# Side-chain changes in a minibinder for the ribonuclease P protein

A valine sits in the middle of this binding site, on a strand whose backbone is open to pairing, with arginines and lysines nearby. It belongs to the target, the protein component of ribonuclease P from Burkholderia mallei.

Target sequence: MQASAAFPKAARLLKTDEFSSVFRLRPWRRTAHFVIYGKPTGRDARLGLVIGKKYAARAVTRNLVKRLAREAFRTRRAEFAGWDILLRLHTRFDKKAMPSAASAPLAALCAGEIRELLDRAAREVARRNGAKPASE

Starting minibinder, 68 residues: SESEEGELSAEEREELQEESARFYESMLRAYRQGRDDYDFMLVRPDGDAALGRAAQALEMLRFLLQLA

Folding the sequences together gives this model.
């Protein structure tokens, strides 16, 4: 039996130059555990979230982060119109400070960091969308 | 006085860009090898329409490629 990949075969057929293009993902801001990226698209806003399992091995933890990010973005989607936004978990949570996989302290920590990053991103989006001194 | 206060230092930005590049390479490698090293979510304007796991993964990859 042939080993099967988790991703569709069509994605494996993407040209090598697409995969080997110099990495251009430019982070806007980082908190202790998250980093945020953005790119103008001119379309309705999307939020991507990526969580490396080595940083959050337990599904309950990852589902907590997904829920918090979805809720924070849902109430603020209009602020990101015309943009794609990516959040990424870049660091493990400290076990000593966060003994539970889905505790209220962990939820508060994540929600605070996500809010801070979305605040920063919203200001950047507003600045680039010409919420500024355009000559008229 | 608007500010760039809270901006990453040049060293911090370089470190974060290097880490982001390693993430991107790791994500692509896991993708090509069919490994399940990453969890992801993509919030779209039309909500969470029911997509199969493979379609969700392809959409997320396309999202990342467009972002880079």
């Amino acid at each position: 039996m042939q080993a099967s990949a988790a991703f569709p075969k069509a994605a494996r057929l993407l040209k090598t130059d697409e995969f080997s293009s110099v990495f251009r993902l430019r982070p806007w801001r980082r908190t202790a555990h998250f980093v945020i990226y953005g790119k103008p698209t001119g379309r309705d806003a999307r939020l991507g979230l990526v969580i490396g399992k080595k940083y959050a091995a337990r599904a309950v933890t990852r589902n907590l982060v997904k829920r918090l990010a979805r809720e924070a973005f849902r109430t603020r989607r209009a602020e990101f119109a015309g943009w794609d936004i990516l959040l990424r978990l870049h660091t493990r949570f400290d076990k000593k400070a966060m003994p539970s996989a889905a505790s209220a302290p962990l939820a508060a920590l994540c929600a605070g960091e996500i809010r801070e990053l979305l605040d920063r991103a919203a200001r950047e989006v507003a600045r680039r969308n010409g919420a500024k001194p355009a000559s008229e | 006085s608007e500010s760039e206060e809270g901006e990453l230092s040049a060293e911090e930005r370089e470190e974060l860009q290097e880490e982001s590049a390693r993430f991107y390479e790791s994500m692509l490698r896991a993708y090509r090898q069919g490994r399940d090293d990453y969890d992801f979510m993509l919030v779209r304007p039309d909500g969470d329409a029911a997509l199969g796991r493979a379609a969700q993964a392809l959409e997320m990859l396309r999202f990342l490629l467009q972002l880079a």

All structures and shifts in binding described here are computed, not measured. Each round makes one change to the reference, meaning the best design so far.

1. Gly6, in the binder's opening loop, only grazes target Arg29 and Arg120. Is Gly6Glu a favourable change for binding? It is predicted to be neutral, and the reference stays. The glutamate finds no lasting partner, which suggests that an acid gains little merely from being near arginines.

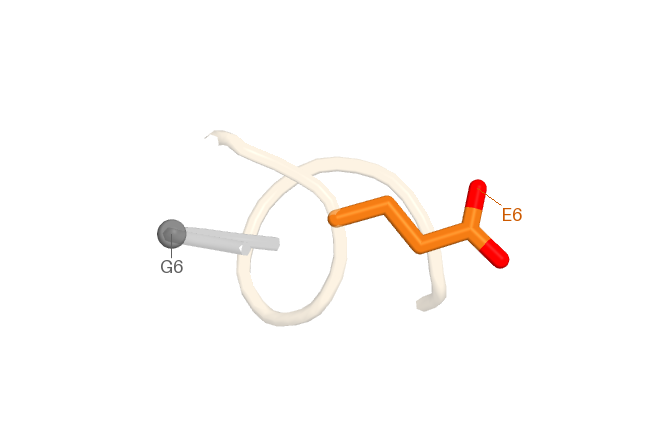
Gly6Glu, with the old binder overlaid on the new pose, the old side chain gray and the new orange; target residues, blue in close-ups, are too distant to appear here. Only one of the repeated predictions is pictured each time, with dashes for its possible hydrogen bonds; some don't hold up in repeat predictions, and the text doesn't count them.

2. Binder Asp37, just before the strand, shares a backbone hydrogen bond with target Lys53. Will Asp37Trp let the binder engage the target more strongly? No, far less strongly in the prediction, so it is dropped. The variant cannot be placed reliably on the target. Losing a negative charge beside a basic surface may be responsible, and the bulky ring may add to the cost.

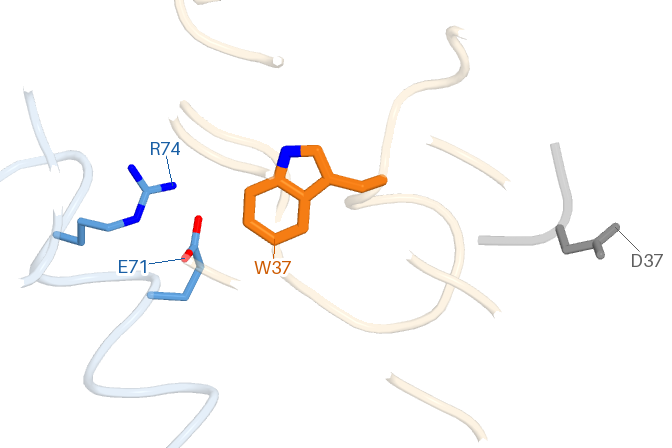
Asp37Trp, with the old binder overlaid on the new pose, and target Glu71 and Arg74.

3. Ala54, in the binder's second helix, has no consistent contact with the target. Is the Ala54Asp variant a poorer or a better binder than the reference? Probably poorer, as modelled, and it is not kept. The aspartate meets target Ala5, while binder Phe63 loses target Arg46 and binder Gln66 loses its hydrogen bond to target Lys39. Aspartate suits helices poorly and might unsettle this one.

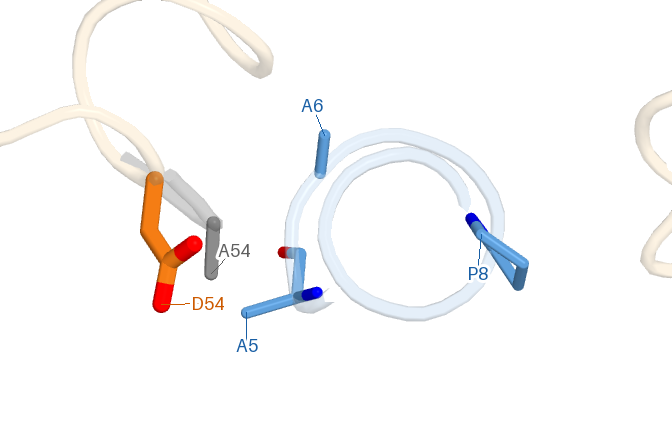
Ala54Asp with target Ala5, Ala6 and Pro8.

4. Glu5, in the binder's opening loop, brushes target Arg120. Is Glu5Leu expected to enhance or reduce affinity? It is expected to enhance it slightly, and the variant becomes the reference. Leu5 forms a backbone hydrogen bond with Arg120, and binder Leu61 gains contact with target Phe7. Since leucine's side chain cannot make that bond, the benefit may come from how the loop settles.

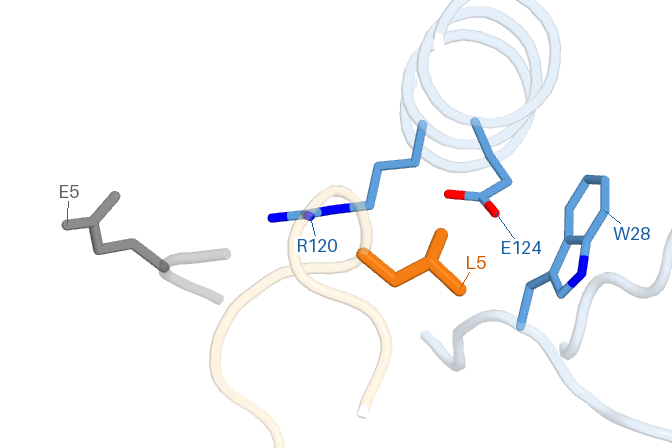
Glu5Leu, with the old binder overlaid on the new pose, and target Trp28, Arg120 and Glu124.

5. Binder Asp37 holds target Lys53 backbone to backbone. Would Asp37Glu be favourable for binding? The prediction is neither favourable nor harmful, so aspartate stays. The backbone bond survives, and glutamate preserves the negative charge, which may be why the extra length is tolerated.

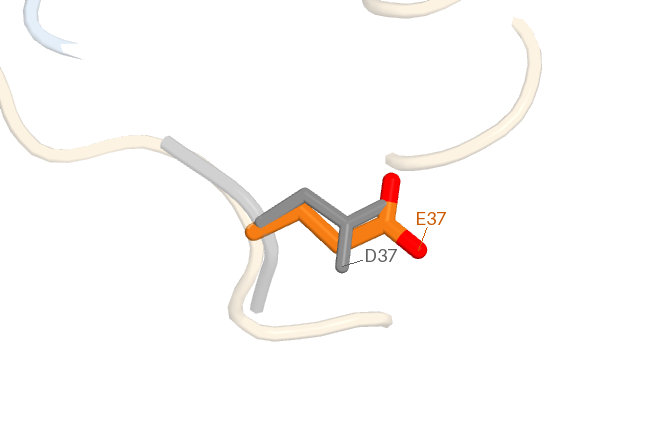
Asp37Glu, with no target residue near enough to be drawn.

6. Leu58, in the binder's second helix, rests against target Ala11 and Leu14. Will Leu58Trp make the binder engage more strongly? No, predicted binding is weaker, and leucine is retained. The tryptophan lies against target Ala3 and Phe7 instead, the binder shifts, and its first helix loses contacts with target Pro27, Arg30 and Val35. The large ring seems to find room at the expense of packing elsewhere.

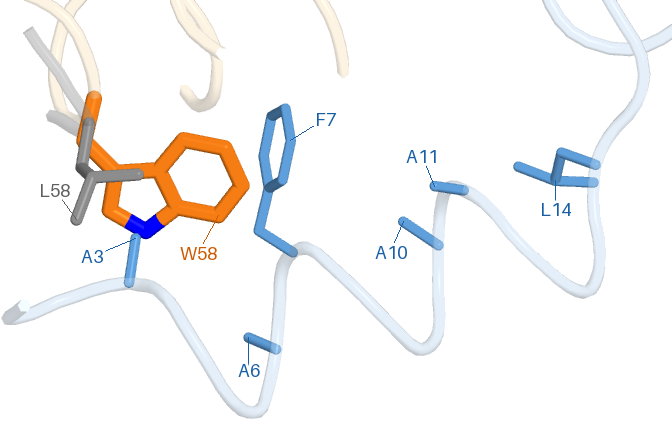
Leu58Trp with target Ala3, Phe7, Ala11 and Leu14 among its neighbours.

7. Tyr38, on the binder's strand, covers target Val50, the central valine, and Gly52. Does Tyr38Gly give a poorer or a better binder than the reference? A far poorer one is predicted, and it is discarded. No dependable bound arrangement emerges. Glycine removes the ring and loosens the backbone, so both packing and strand pairing probably suffer.

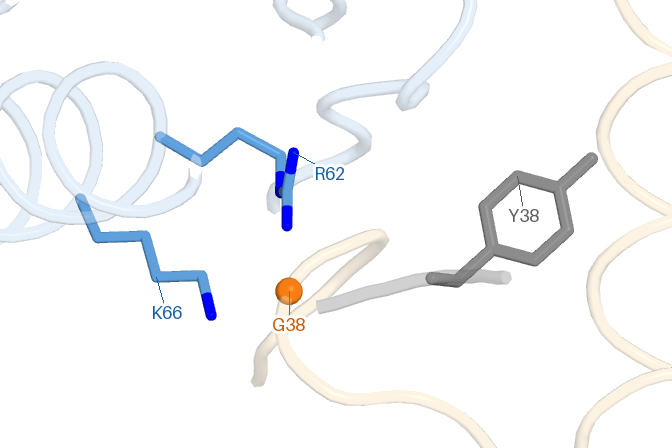
Tyr38Gly, with the old binder overlaid on the new pose, and target Arg62 and Lys66.

8. Met41, on the binder's strand, pairs its backbone with target Leu49 and nestles against Leu49, Lys66 and Arg70. Should Met41Val raise or lower affinity? It is expected to do neither, and the reference is unchanged. Valine keeps all these contacts, so a shorter hydrophobic side chain appears sufficient. The pose shifts, adding a salt bridge from binder Glu4 to target Arg120 but shedding some first-helix packing.

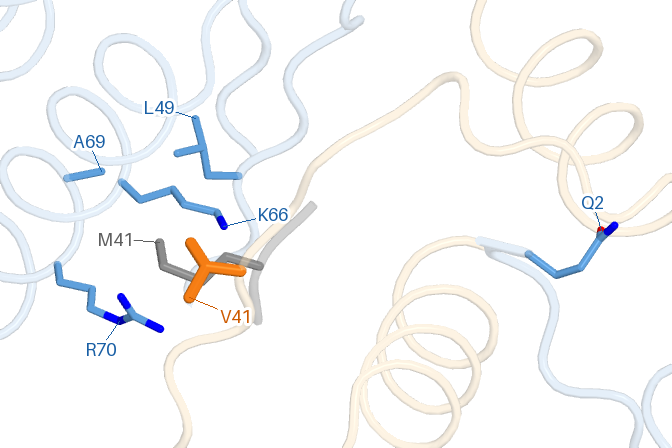
Met41Val with target Gln2, Leu49, Lys66, Ala69 and Arg70.

9. Asp39, on the binder's strand, pairs its backbone with target Ile51 and forms salt bridges with target Arg62 and Lys66. Is Asp39Leu favourable for binding? No, it is computed to be highly unfavourable, so aspartate remains. The resulting pose is too uncertain to read contacts from. Leucine cannot balance the two positive charges, and that is the likely cost.

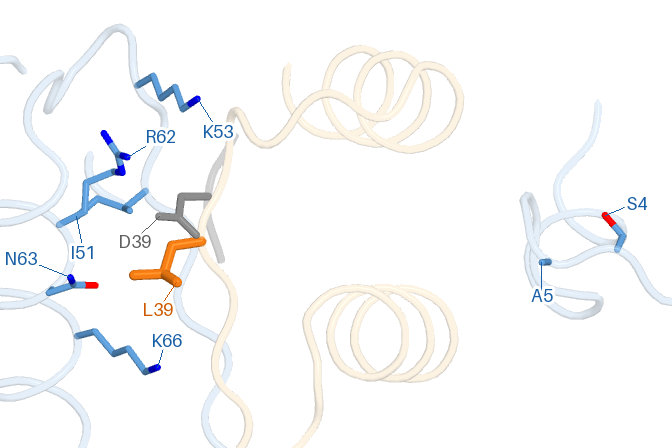
Asp39Leu with target residues including Ile51, Lys53, Arg62 and Lys66.

10. Phe23, in the binder's first helix, sits against target Leu25, Val50 and Arg88. Will Phe23Met let the binder hold the target more strongly? Yes, more strongly as modelled, and this variant is the new reference. Methionine keeps Val50 and Arg88, while binder Ser20 leaves target Pro27 and Tyr37 to take over Leu25. Binder Leu8 and Arg13 now meet Pro27. A flexible side chain may let the helix seat itself better than the rigid ring does.

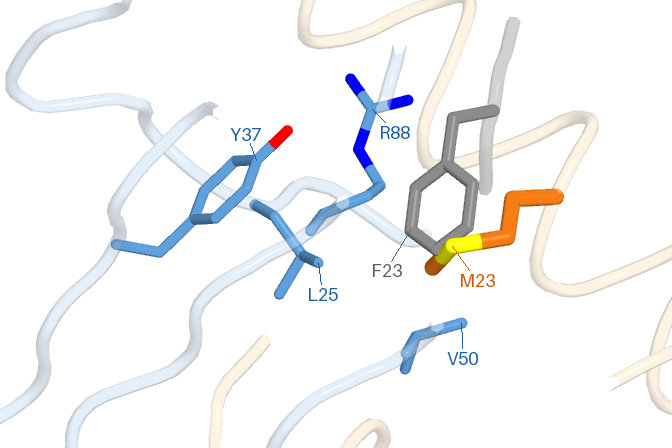
Phe23Met with target Leu25, Tyr37, Val50 and Arg88.

11. Binder Asp37 still makes its backbone hydrogen bond with target Lys53. Is the Asp37Gln variant poorer or better at binding than the reference? It is predicted to be far poorer and is set aside. The backbone bond persists, although packing with target Pro27, Arg29 and Val35 is reduced elsewhere. Glutamate is nearly the same size and is tolerated, so the three replacements together suggest that negative charge matters here, even without a salt bridge from this residue.

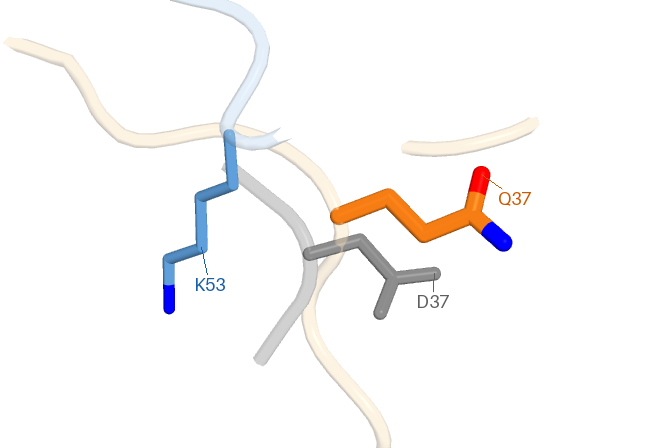
Asp37Gln with target Lys53.

12. Pro45, in the loop after the binder's strand, touches target Asp44. Is Pro45Glu likely to enhance or reduce affinity? Neither is expected, and proline stays. The glutamate forms a salt bridge with target Arg77 but also lies close to the negative Asp44, so attraction and repulsion may cancel.

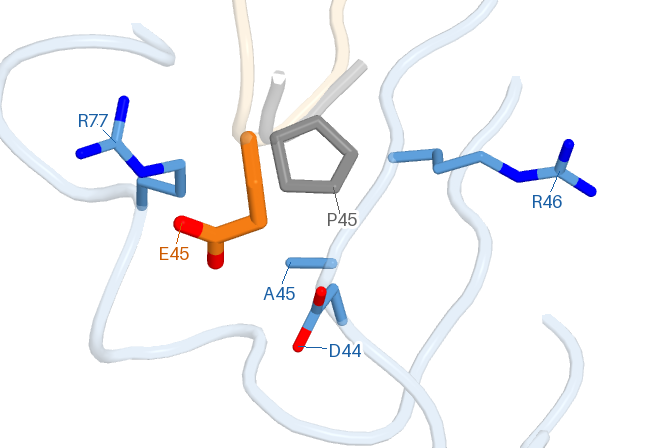
Pro45Glu with target Asp44, Ala45, Arg46 and Arg77.

13. Ala21, in the binder's first helix, scarcely reaches target Phe23. Does Ala21Phe favour binding? Its computed effect is neutral, so it is not carried forward. The new ring lies against target Ser20 and Phe23, but binder Leu64 loses its own contact with that phenylalanine. One hydrophobic contact may simply replace another.

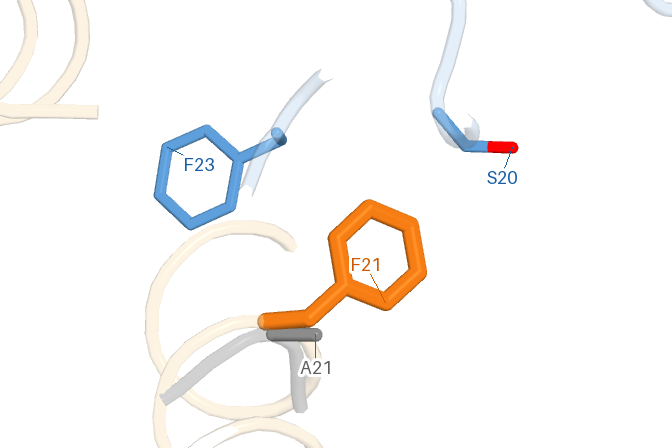
Ala21Phe with target Ser20 and Phe23.

14. Leu64, in the binder's second helix, leans on target Phe23 and Leu86. Will Leu64Ile strengthen the binder's hold? No, the predicted strength is about the same, and leucine remains. Isoleucine only skims target Leu25, Val50 and Leu86. New polar contacts elsewhere, including a salt bridge from binder Glu4 to target Arg120, may offset the looser fit.

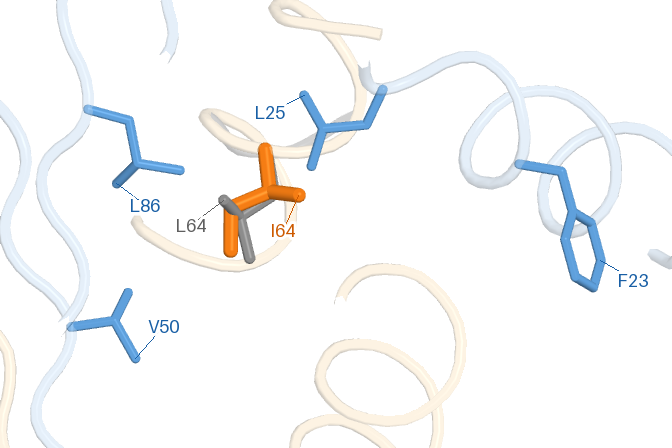
Leu64Ile with target Phe23, Leu25, Val50 and Leu86.

15. Binder Met41 pairs with target Leu49 and, in the current reference, contacts Leu49, Lys66, Ala69 and Arg70. Does Met41Val give a poorer or a better binder in this setting? A slightly better one is predicted, and it becomes the reference. Valine keeps every contact except Ala69, so the contacts do not explain the gain. Its preference for strands may help, but the same change is neutral in round 8, before Phe23Met, so any advantage seems small or dependent on context.

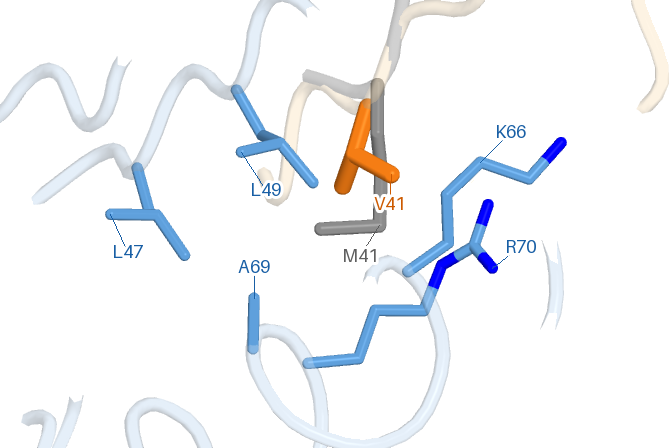
Met41Val with target Leu47, Leu49, Lys66, Ala69 and Arg70.

16. Glu7, in the binder's opening loop, forms a salt bridge with target Arg29. Is Glu7Gln expected to increase or decrease affinity? It is expected to do neither, and the reference stands. Glutamine loses the bridge and makes only glancing contact with Arg29. A charge pair on a presumably mobile, exposed loop may be worth little.

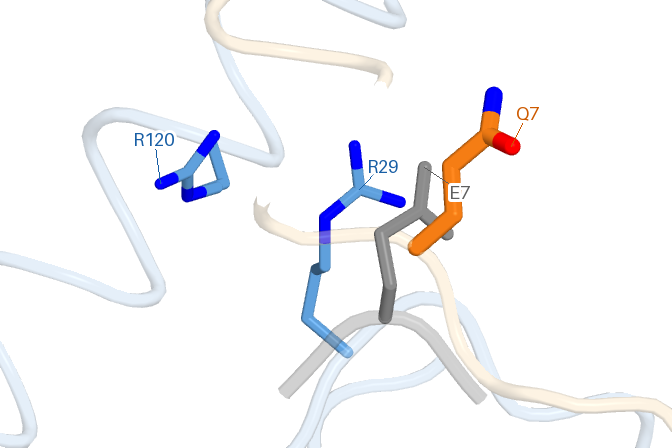
Glu7Gln with target Arg29 and Arg120.

The best design overall carries Glu5Leu/Phe23Met/Met41Val. It is predicted to bind far better than the start, and its interface is modelled with confidence.

Final sequence: SESELGELSAEEREELQEESARMYESMLRAYRQGRDDYDFVLVRPDGDAALGRAAQALEMLRFLLQLA

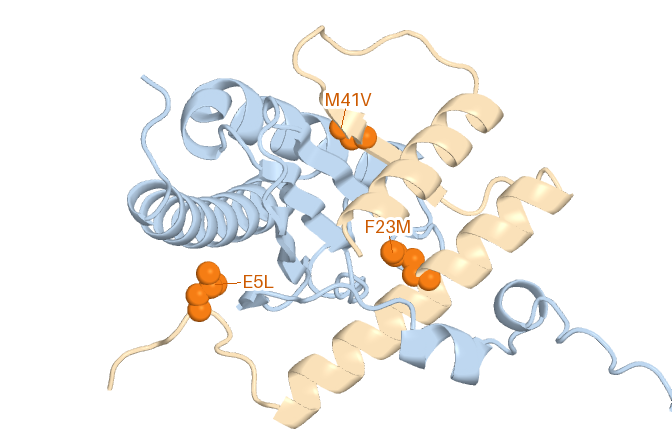
The final complex, with the target pale blue, the binder pale orange and the side chains that differ from the start as orange spheres.

Against this target, the predictions favour a binder that pairs its backbone along target Leu47, Leu49, Ile51 and Lys53, with suitable side chains along that stretch. Binder position 37 does best with an acid, either aspartate or glutamate. Tyr38 covers target Val50 and Gly52, Asp39 bridges target Arg62 and Lys66, and a compact hydrophobic residue is enough at binder position 41.

The helices supply the surrounding packing. Methionine is favoured over phenylalanine at binder position 23, facing target Val50 and Arg88, while binder Phe63 and Leu67, neither of them varied, cover the area around target Leu86. In the opening loop, leucine is slightly favoured at position 5.

The predictions argue against removing the charge at binder position 37 or 39, reducing Tyr38 to glycine, placing tryptophan at 58 and probably placing aspartate at 54. An added salt bridge or aromatic contact at the rim brings no predicted gain where it comes with repulsion or displaces existing packing.